A minibinder against an SCF ubiquitin ligase subunit

The starting design is a 79-residue minibinder that lays a helix and several strands against a largely helical surface of its target, a subunit of the SCF E3 ubiquitin ligase complex. Nothing here has been assayed: all structures and effects on binding are computed predictions.

Target sequence: MANTTTASSEKSISITTSDGITMNVPRPVAERSILIKNLLEDLGGESEESIPIPNVNEAVMKKVLEWCEHHRSDPPATQDDDSDSRKKSTDIDEWDQKFMQVDQEMLFEIILAANYLDIKALLDVGCKTVANMIKGKSPDEIRKTFNIQNDFTPEEEEQIRRENEWAEDR

Starting binder sequence: QIKFRLGNLLFWFDDDKGSFAFSDDTDDEEEIDQLEKVATAILKRFYKDNYDKDVKIKVEKRKRKDGKTLLIAYVRVIN

On the binder's first strand, Phe4 sits among target Val130, Ile134, Ile142, Phe146 and Ile148, while binder Leu6 and nearby Leu9 meet target Phe108. The binder helix sets Gln34 and Val38 against target Leu112 and carries Arg45 to target Asp124 and Lys128. The later strands face the acidic end of the target chain. Each new design is made from the best so far, called the working design.

Relative to the starting design, Val38Ser with Arg76Phe is predicted to disfavor complex formation. Val38 originally rests against target Ile111, Leu112 and Asn115, and Arg76 hydrogen-bonds to the backbone of target Asp169. The variant cannot be placed reliably. Serine offers less nonpolar surface and phenylalanine cannot donate that bond, so either could be responsible, and neither is kept.

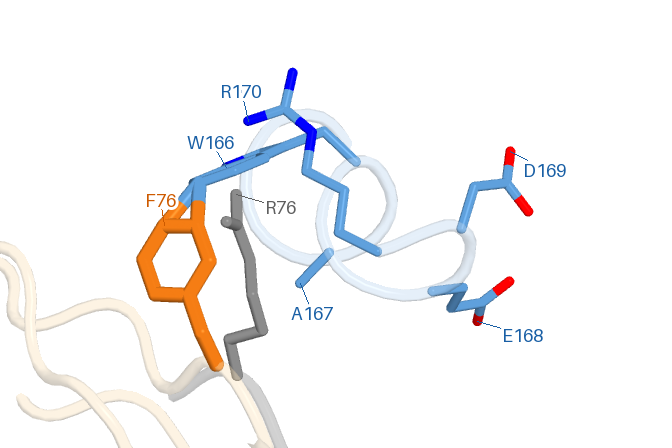
Arg76Phe, with the old side chain gray, the new one orange, and target residues Trp166 through Arg170 blue. Each close-up shows one of several predicted models, with close polar atoms joined by dashes; some don't hold up in repeat predictions, and the text doesn't count them.

With Leu6Ala alone, predicted binding is weakened. Leucine touches target Gln104 and Phe108, whereas the alanine variant has no dependable pose. A methyl group is probably too short to cover this mostly hydrophobic patch, and leucine stays.

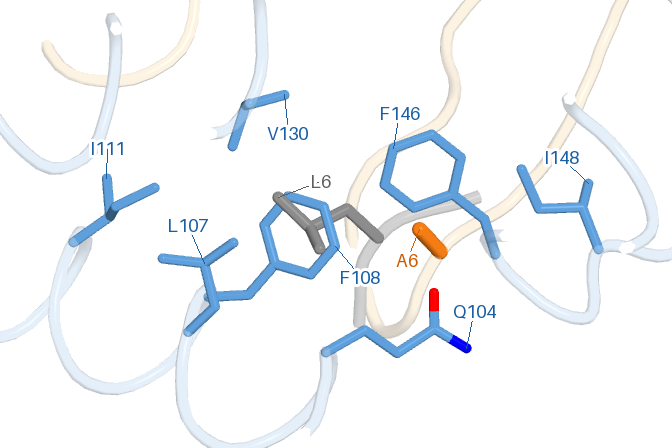
Leu6Ala near target Gln104, Leu107, Phe108 and Ile111.

The Arg45Gln variant is modelled as an improved binder. Arginine forms a salt bridge with target Asp124 but also brings its positive charge close to target Lys128. Glutamine gives up the bridge and still lies against target Cys127 and Lys128. Relief of repulsion plausibly outweighs the lost ion pair, and this becomes the working design.

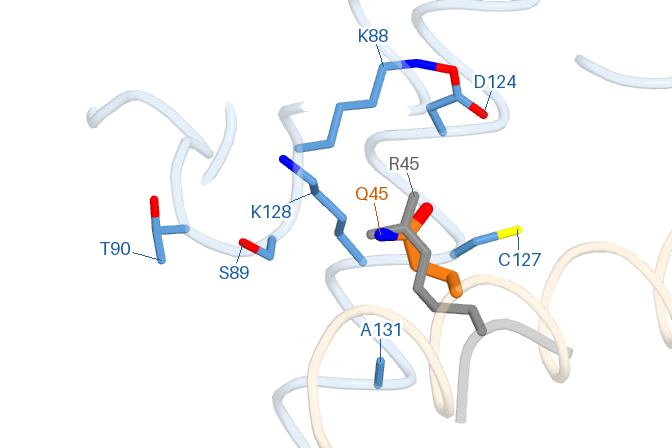
Arg45Gln beside target Asp124, Cys127 and Lys128.

Asn8Ala with Arg62His is expected to leave complex formation about the same. Loop residue 8 exchanges a glancing contact with target Phe108 for packing and a backbone hydrogen bond with target Arg143. On the fourth strand, Arg62 only grazes target Glu163, while histidine hydrogen-bonds to target Gln159. The binder shifts, however, and its Lys3 loses a salt bridge to target Glu157. Gains and losses seem to cancel, and the pair is not adopted.

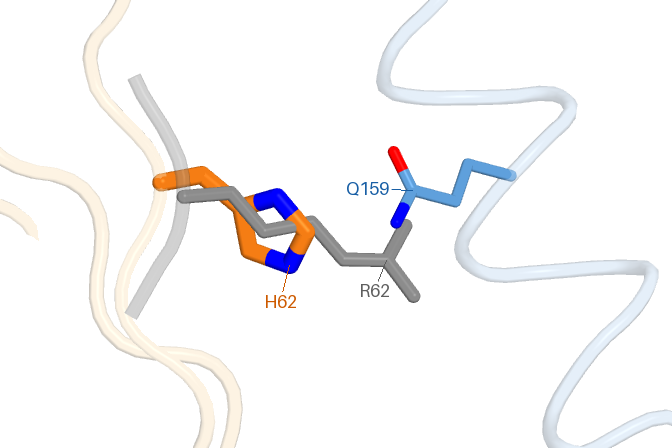
Arg62His near target Gln159, with the old binder overlaid on the new pose.

For Lys3Phe, Phe4Ala and Ile42Val together, the prediction is weaker binding. Phe3 reaches target Phe108 and Phe146 at the cost of the bridge to target Glu157, and Ala4 keeps none of phenylalanine's steady hydrophobic contacts. In the helix, Val42 touches target Cys127 and Val130 just as isoleucine does. Suspicion therefore falls on the strand substitutions, though neither is isolated. The working design stands.

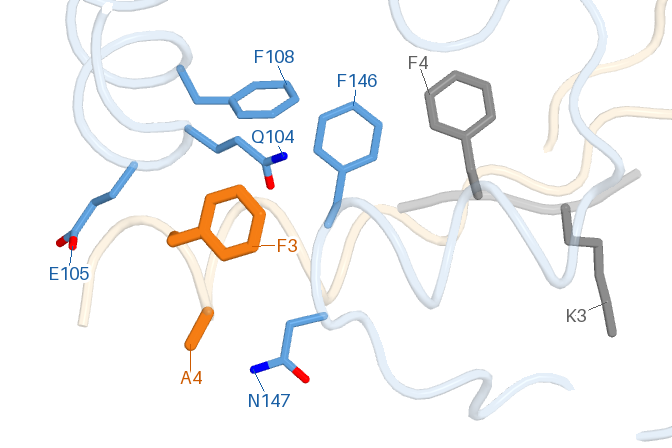
Lys3Phe and Phe4Ala with target Gln104, Phe108 and Phe146, the old binder overlaid on the new pose.

The Gln34Met variant is predicted to be a severely impaired binder. In the working design, this helix glutamine hydrogen-bonds to target Asn115 and leans on target Tyr116; with methionine, no credible pose emerges. Methionine has similar length but lacks the amide, which suggests that hydrogen bonding matters here. The substitution is discarded.

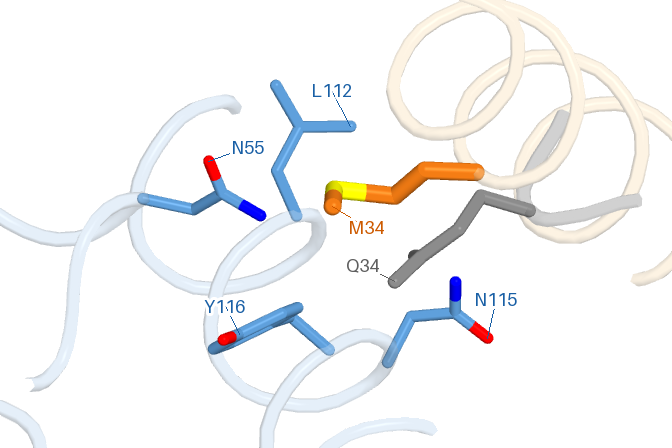
Gln34Met among target Asn55, Leu112, Asn115 and Tyr116.

Relative to the working design, Phe4Tyr with Arg5Gln is computed to disfavor association. Phe4's hydrophobic packing and Arg5's salt bridge to target Asp151 both disappear, and neither replacement finds a lasting partner. Burying a tyrosine hydroxyl among nonpolar groups may be costly, but the lost charge is another candidate. Both are left behind.

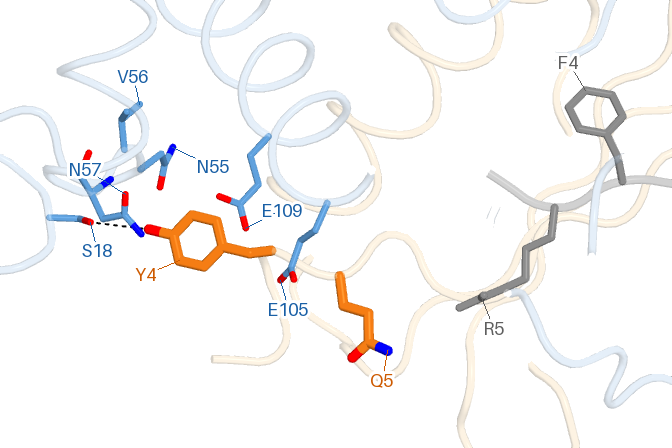
Phe4Tyr and Arg5Gln with target Asn55, Glu105 and Glu109, the old binder overlaid on the new pose.

With Val38Asn, Asp49Glu and Arg76Leu, predicted binding is greatly weakened. Beforehand, Val38 covers the patch around target Ile111 and Leu112, Asp49 touches target Ser89, and Arg76 bonds to the backbone of target Asp169. The new arrangement is too uncertain to read. As earlier, a polar residue at 38 accompanies the loss of Arg76, so their effects remain entangled. None is retained.

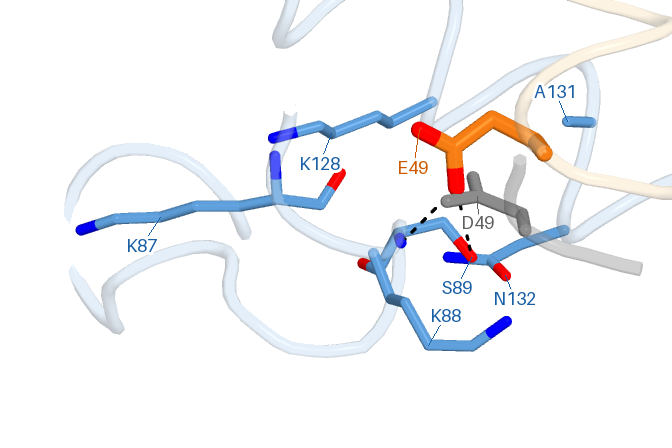
Asp49Glu near target Lys88, Ser89 and Lys128.

The variant carrying Asn8Tyr and Leu10Lys is modelled as a poorer binder. Tyr8 finds no stable contact where asparagine brushed target Phe108. On the second strand, Lys10 preserves leucine's contact with target Phe152, reaches target Ile148 and pairs with target Asp151. Yet the binder moves, and its Ile2, Lys3 and Phe4 each lose an interaction. The local gain apparently fails to repay that disturbance, and the pair is dropped.

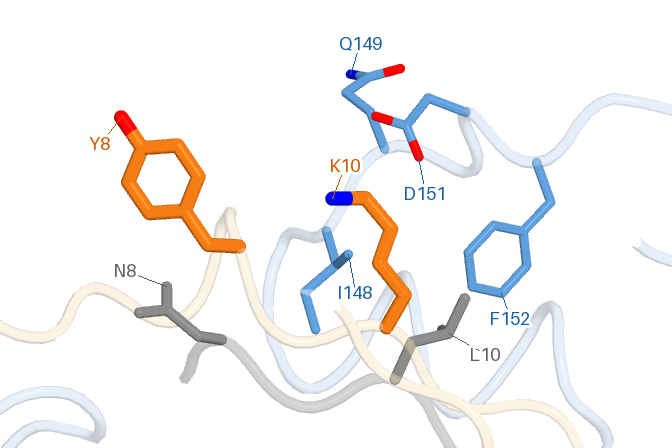
Leu10Lys and Asn8Tyr with target Ile148, Asp151 and Phe152, the old binder overlaid on the new pose.

Gln45Lys is predicted to make complex formation less favorable. Lysine keeps glutamine's contacts with target Cys127 and Lys128 and restores the salt bridge to target Asp124. Both positive residues tried here make that bridge and both trail glutamine, perhaps because a cation is costly to desolvate beside target Lys128. Glutamine remains.

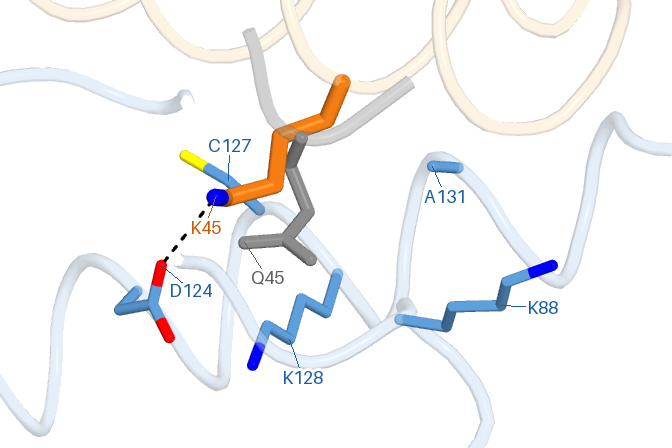
Gln45Lys beside target Asp124, Cys127 and Lys128.

For Leu6Phe with Gln34Asn, computed binding is improved. Where leucine meets target Gln104 and Phe108, the larger ring engages target Leu107, Phe108, Ile111 and Val130, although binder Phe4 loses touch with the last of these. Asn34 keeps the hydrogen bond to target Asn115 and adds one to the backbone of target Leu112. Fuller packing and a well-placed amide may both help, in keeping with the results for Leu6Ala and Gln34Met. Both enter the working design.

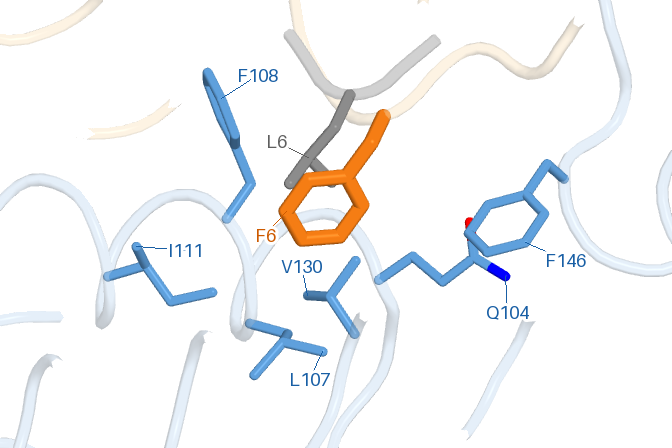
Leu6Phe among target Leu107, Phe108, Ile111 and Val130.

The Leu9Asp variant is expected to be an impaired binder. Leucine on the second strand lies against target Phe108, but aspartate holds no steady contact. The pose changes, and binder Phe6 parts from target Leu107, Ile111 and Val130. A carboxylate at the edge of this hydrophobic cluster seems to unsettle its center too, so leucine is kept.

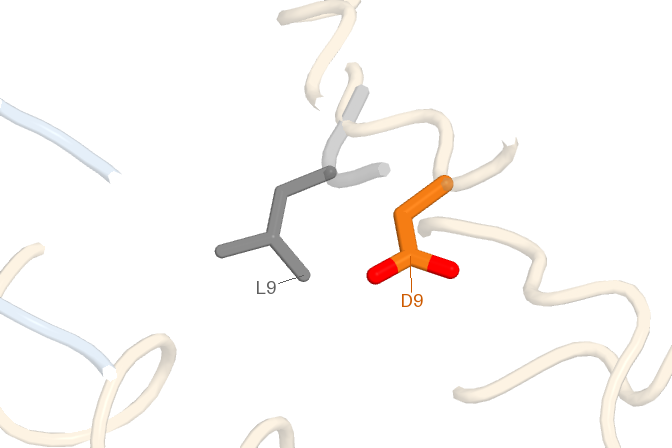
Leu9Asp, with the old binder overlaid on the new pose and no target residue near enough to draw.

Relative to the working design, Phe20Arg is predicted to favor complex formation. The phenylalanine on the third strand has no consistent partner, whereas arginine lies against target Asn164 and hydrogen-bonds to it. Some packing changes elsewhere, but the likely benefit is a long polar side chain reaching a polar part of the target. Arg20 is carried forward.

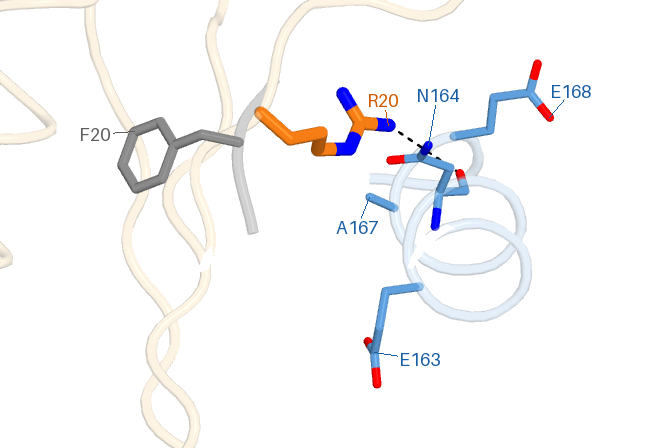
Phe20Arg near target Glu163, Asn164 and Glu168, with the old binder overlaid on the new pose.

With Leu10Glu and Phe46Ile, modelled binding is strengthened. Leu10 packs against target Phe152 and Glu156, while glutamate only skims target Gln149, Asn150 and Phe152. In the helix, Ile46 keeps the contact with target Ile134 and adds target Ala131, whose backbone now bonds to binder Asn50. Binder Phe6 also reaches target Phe146. A better-seated helix is a reasonable explanation, though the substitutions are not tested apart. Both are adopted.

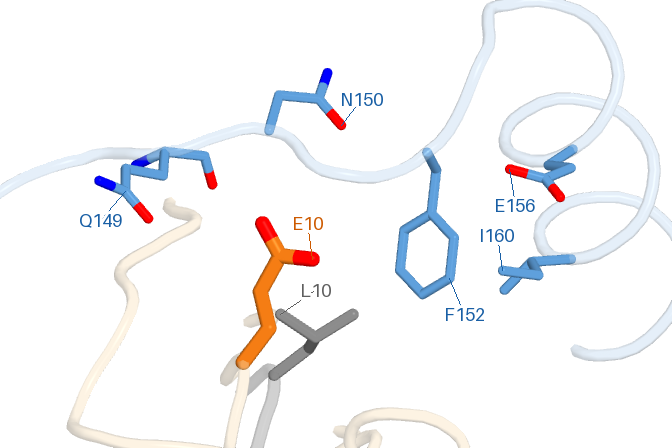
Leu10Glu near target Gln149, Asn150, Phe152 and Glu156.

The variant combining Gln1Pro, Asn8Ala and Phe22Val is predicted to be a better binder. Position 1 has no settled target contact before or after, and position 8 touches target Phe108 in both forms. On the third strand, Val22 gives up phenylalanine's packing with target Phe152 and Ile160, while binder Glu10 settles against that same Phe152. These contacts do not readily explain the gain. All three join the working design.

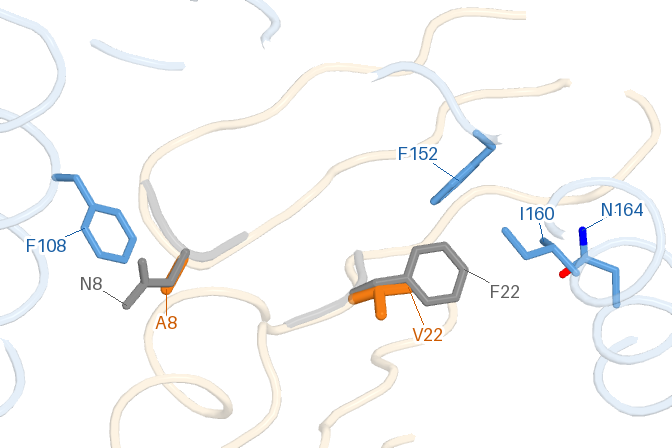
Phe22Val and Asn8Ala with target Phe108, Phe152 and Ile160.

Together, Phe4Trp, Ala8Tyr and Lys37Ala are computed to disfavor the complex. Tryptophan touches target Val130 and Phe146 but loses phenylalanine's contacts with target Ile134, Ile142 and Ile148. Tyr8 still meets target Phe108, and shortening Lys37 nearly removes its contact with target Asn115. The indole may fit the pocket poorly, though its companions could share the cost. The working design is unchanged.

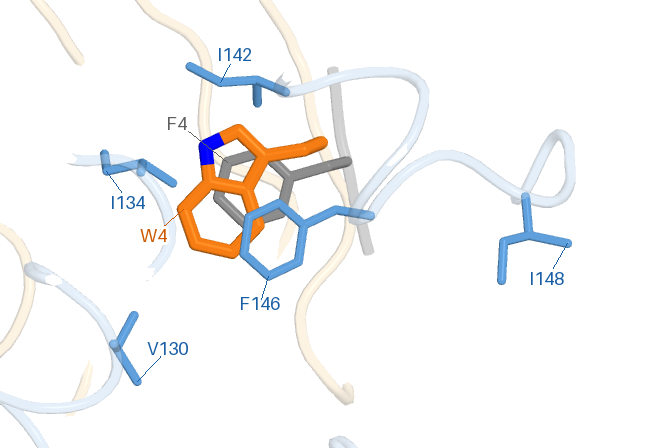
Phe4Trp among target Val130, Ile134, Ile142, Phe146 and Ile148.

For Gln45Glu, the prediction is much weaker binding. Glutamate remains against target Cys127 and Lys128 but loses target Arg86, and the binder shifts, breaking contacts made by its Lys3, Phe4 and Phe6. The two side chains are nearly identical in shape, so charge is the probable cause, perhaps through repulsion from target Asp124. With opposite charges nearby, this site seems to suit neither sign, and Gln45 stays.

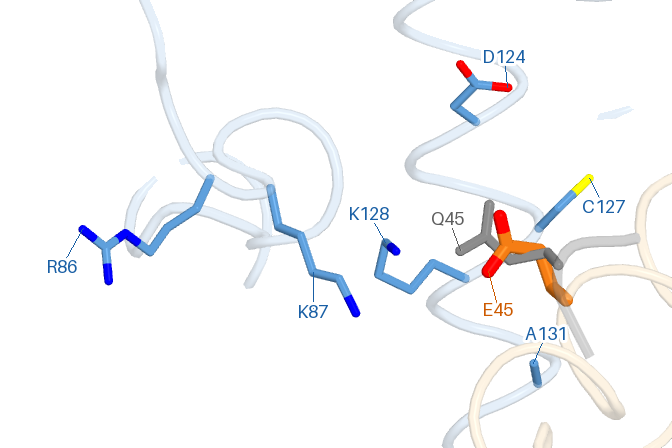
Gln45Glu beside target Arg86, Asp124, Cys127 and Lys128.

The variant with Asn50Val and Asp52Gly is modelled as a roughly equivalent binder. Asn50 bonds to the backbone of target Ala131 and touches target Lys135; valine trades the bond for packing against both residues and target Ile134. In the following loop, glycine forfeits aspartate's salt bridge to target Lys88. Added nonpolar contact may offset the polar losses, and the pair is not taken up.

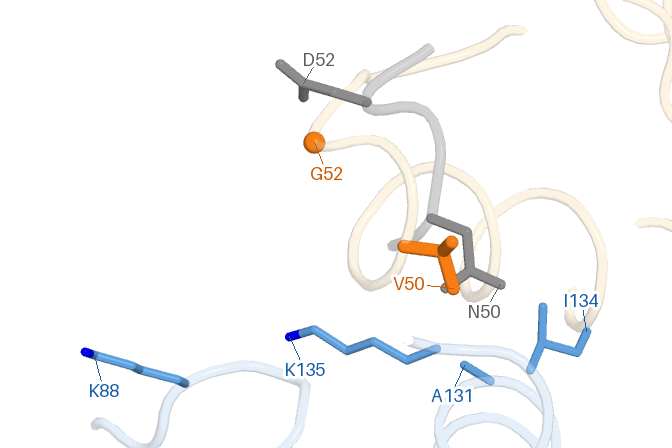
Asn50Val and Asp52Gly with target Lys88, Ala131, Ile134 and Lys135.

The best design overall carries Gln1Pro, Leu6Phe, Asn8Ala, Leu10Glu, Phe20Arg, Phe22Val, Gln34Asn, Arg45Gln and Phe46Ile. It is predicted to bind far better than the starting design, and its interface is modelled with confidence.

Final binder sequence: PIKFRFGALEFWFDDDKGSRAVSDDTDDEEEIDNLEKVATAILKQIYKDNYDKDVKIKVEKRKRKDGKTLLIAYVRVIN

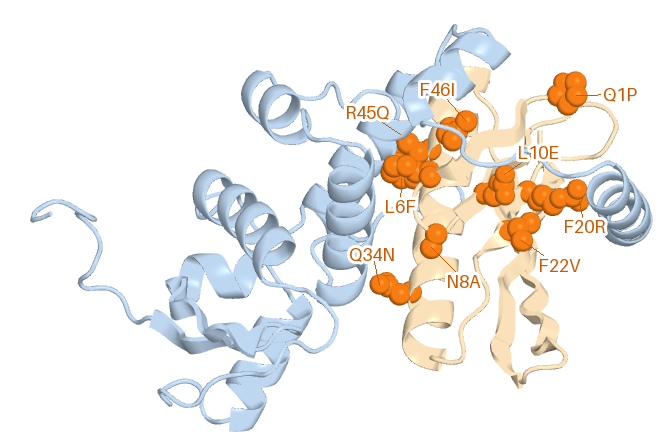
The whole final complex, with the target pale blue, the binder pale orange, and side chains that differ from the start as orange spheres.

Against this target, the predictions favor a hydrophobic center on the binder's first two strands: Phe4 against target Ile134, Ile142, Phe146 and Ile148, Phe6 against target Leu107, Phe108, Ile111 and Val130, and Leu9 beside target Phe108. Along the binder helix, they favor an amide at 34 for target Asn115 and neutral glutamine at 45, near target Asp124 and Lys128. Branched nonpolar residues at 38 and 46 also appear suitable, on the evidence of combined substitutions only. At the polar edge, arginine at 20 is favored for reaching target Asn164.

The predictions argue against shrinking binder position 6, placing an acid at 9, exchanging the amide at 34 for a hydrophobic group, or putting either charge at 45. Every design that replaces Phe4 or Arg76 also fares worse, although never with that substitution alone. A new salt bridge does not by itself improve predicted binding, so each local gain is best weighed against neighboring charges and the packing of the first strand.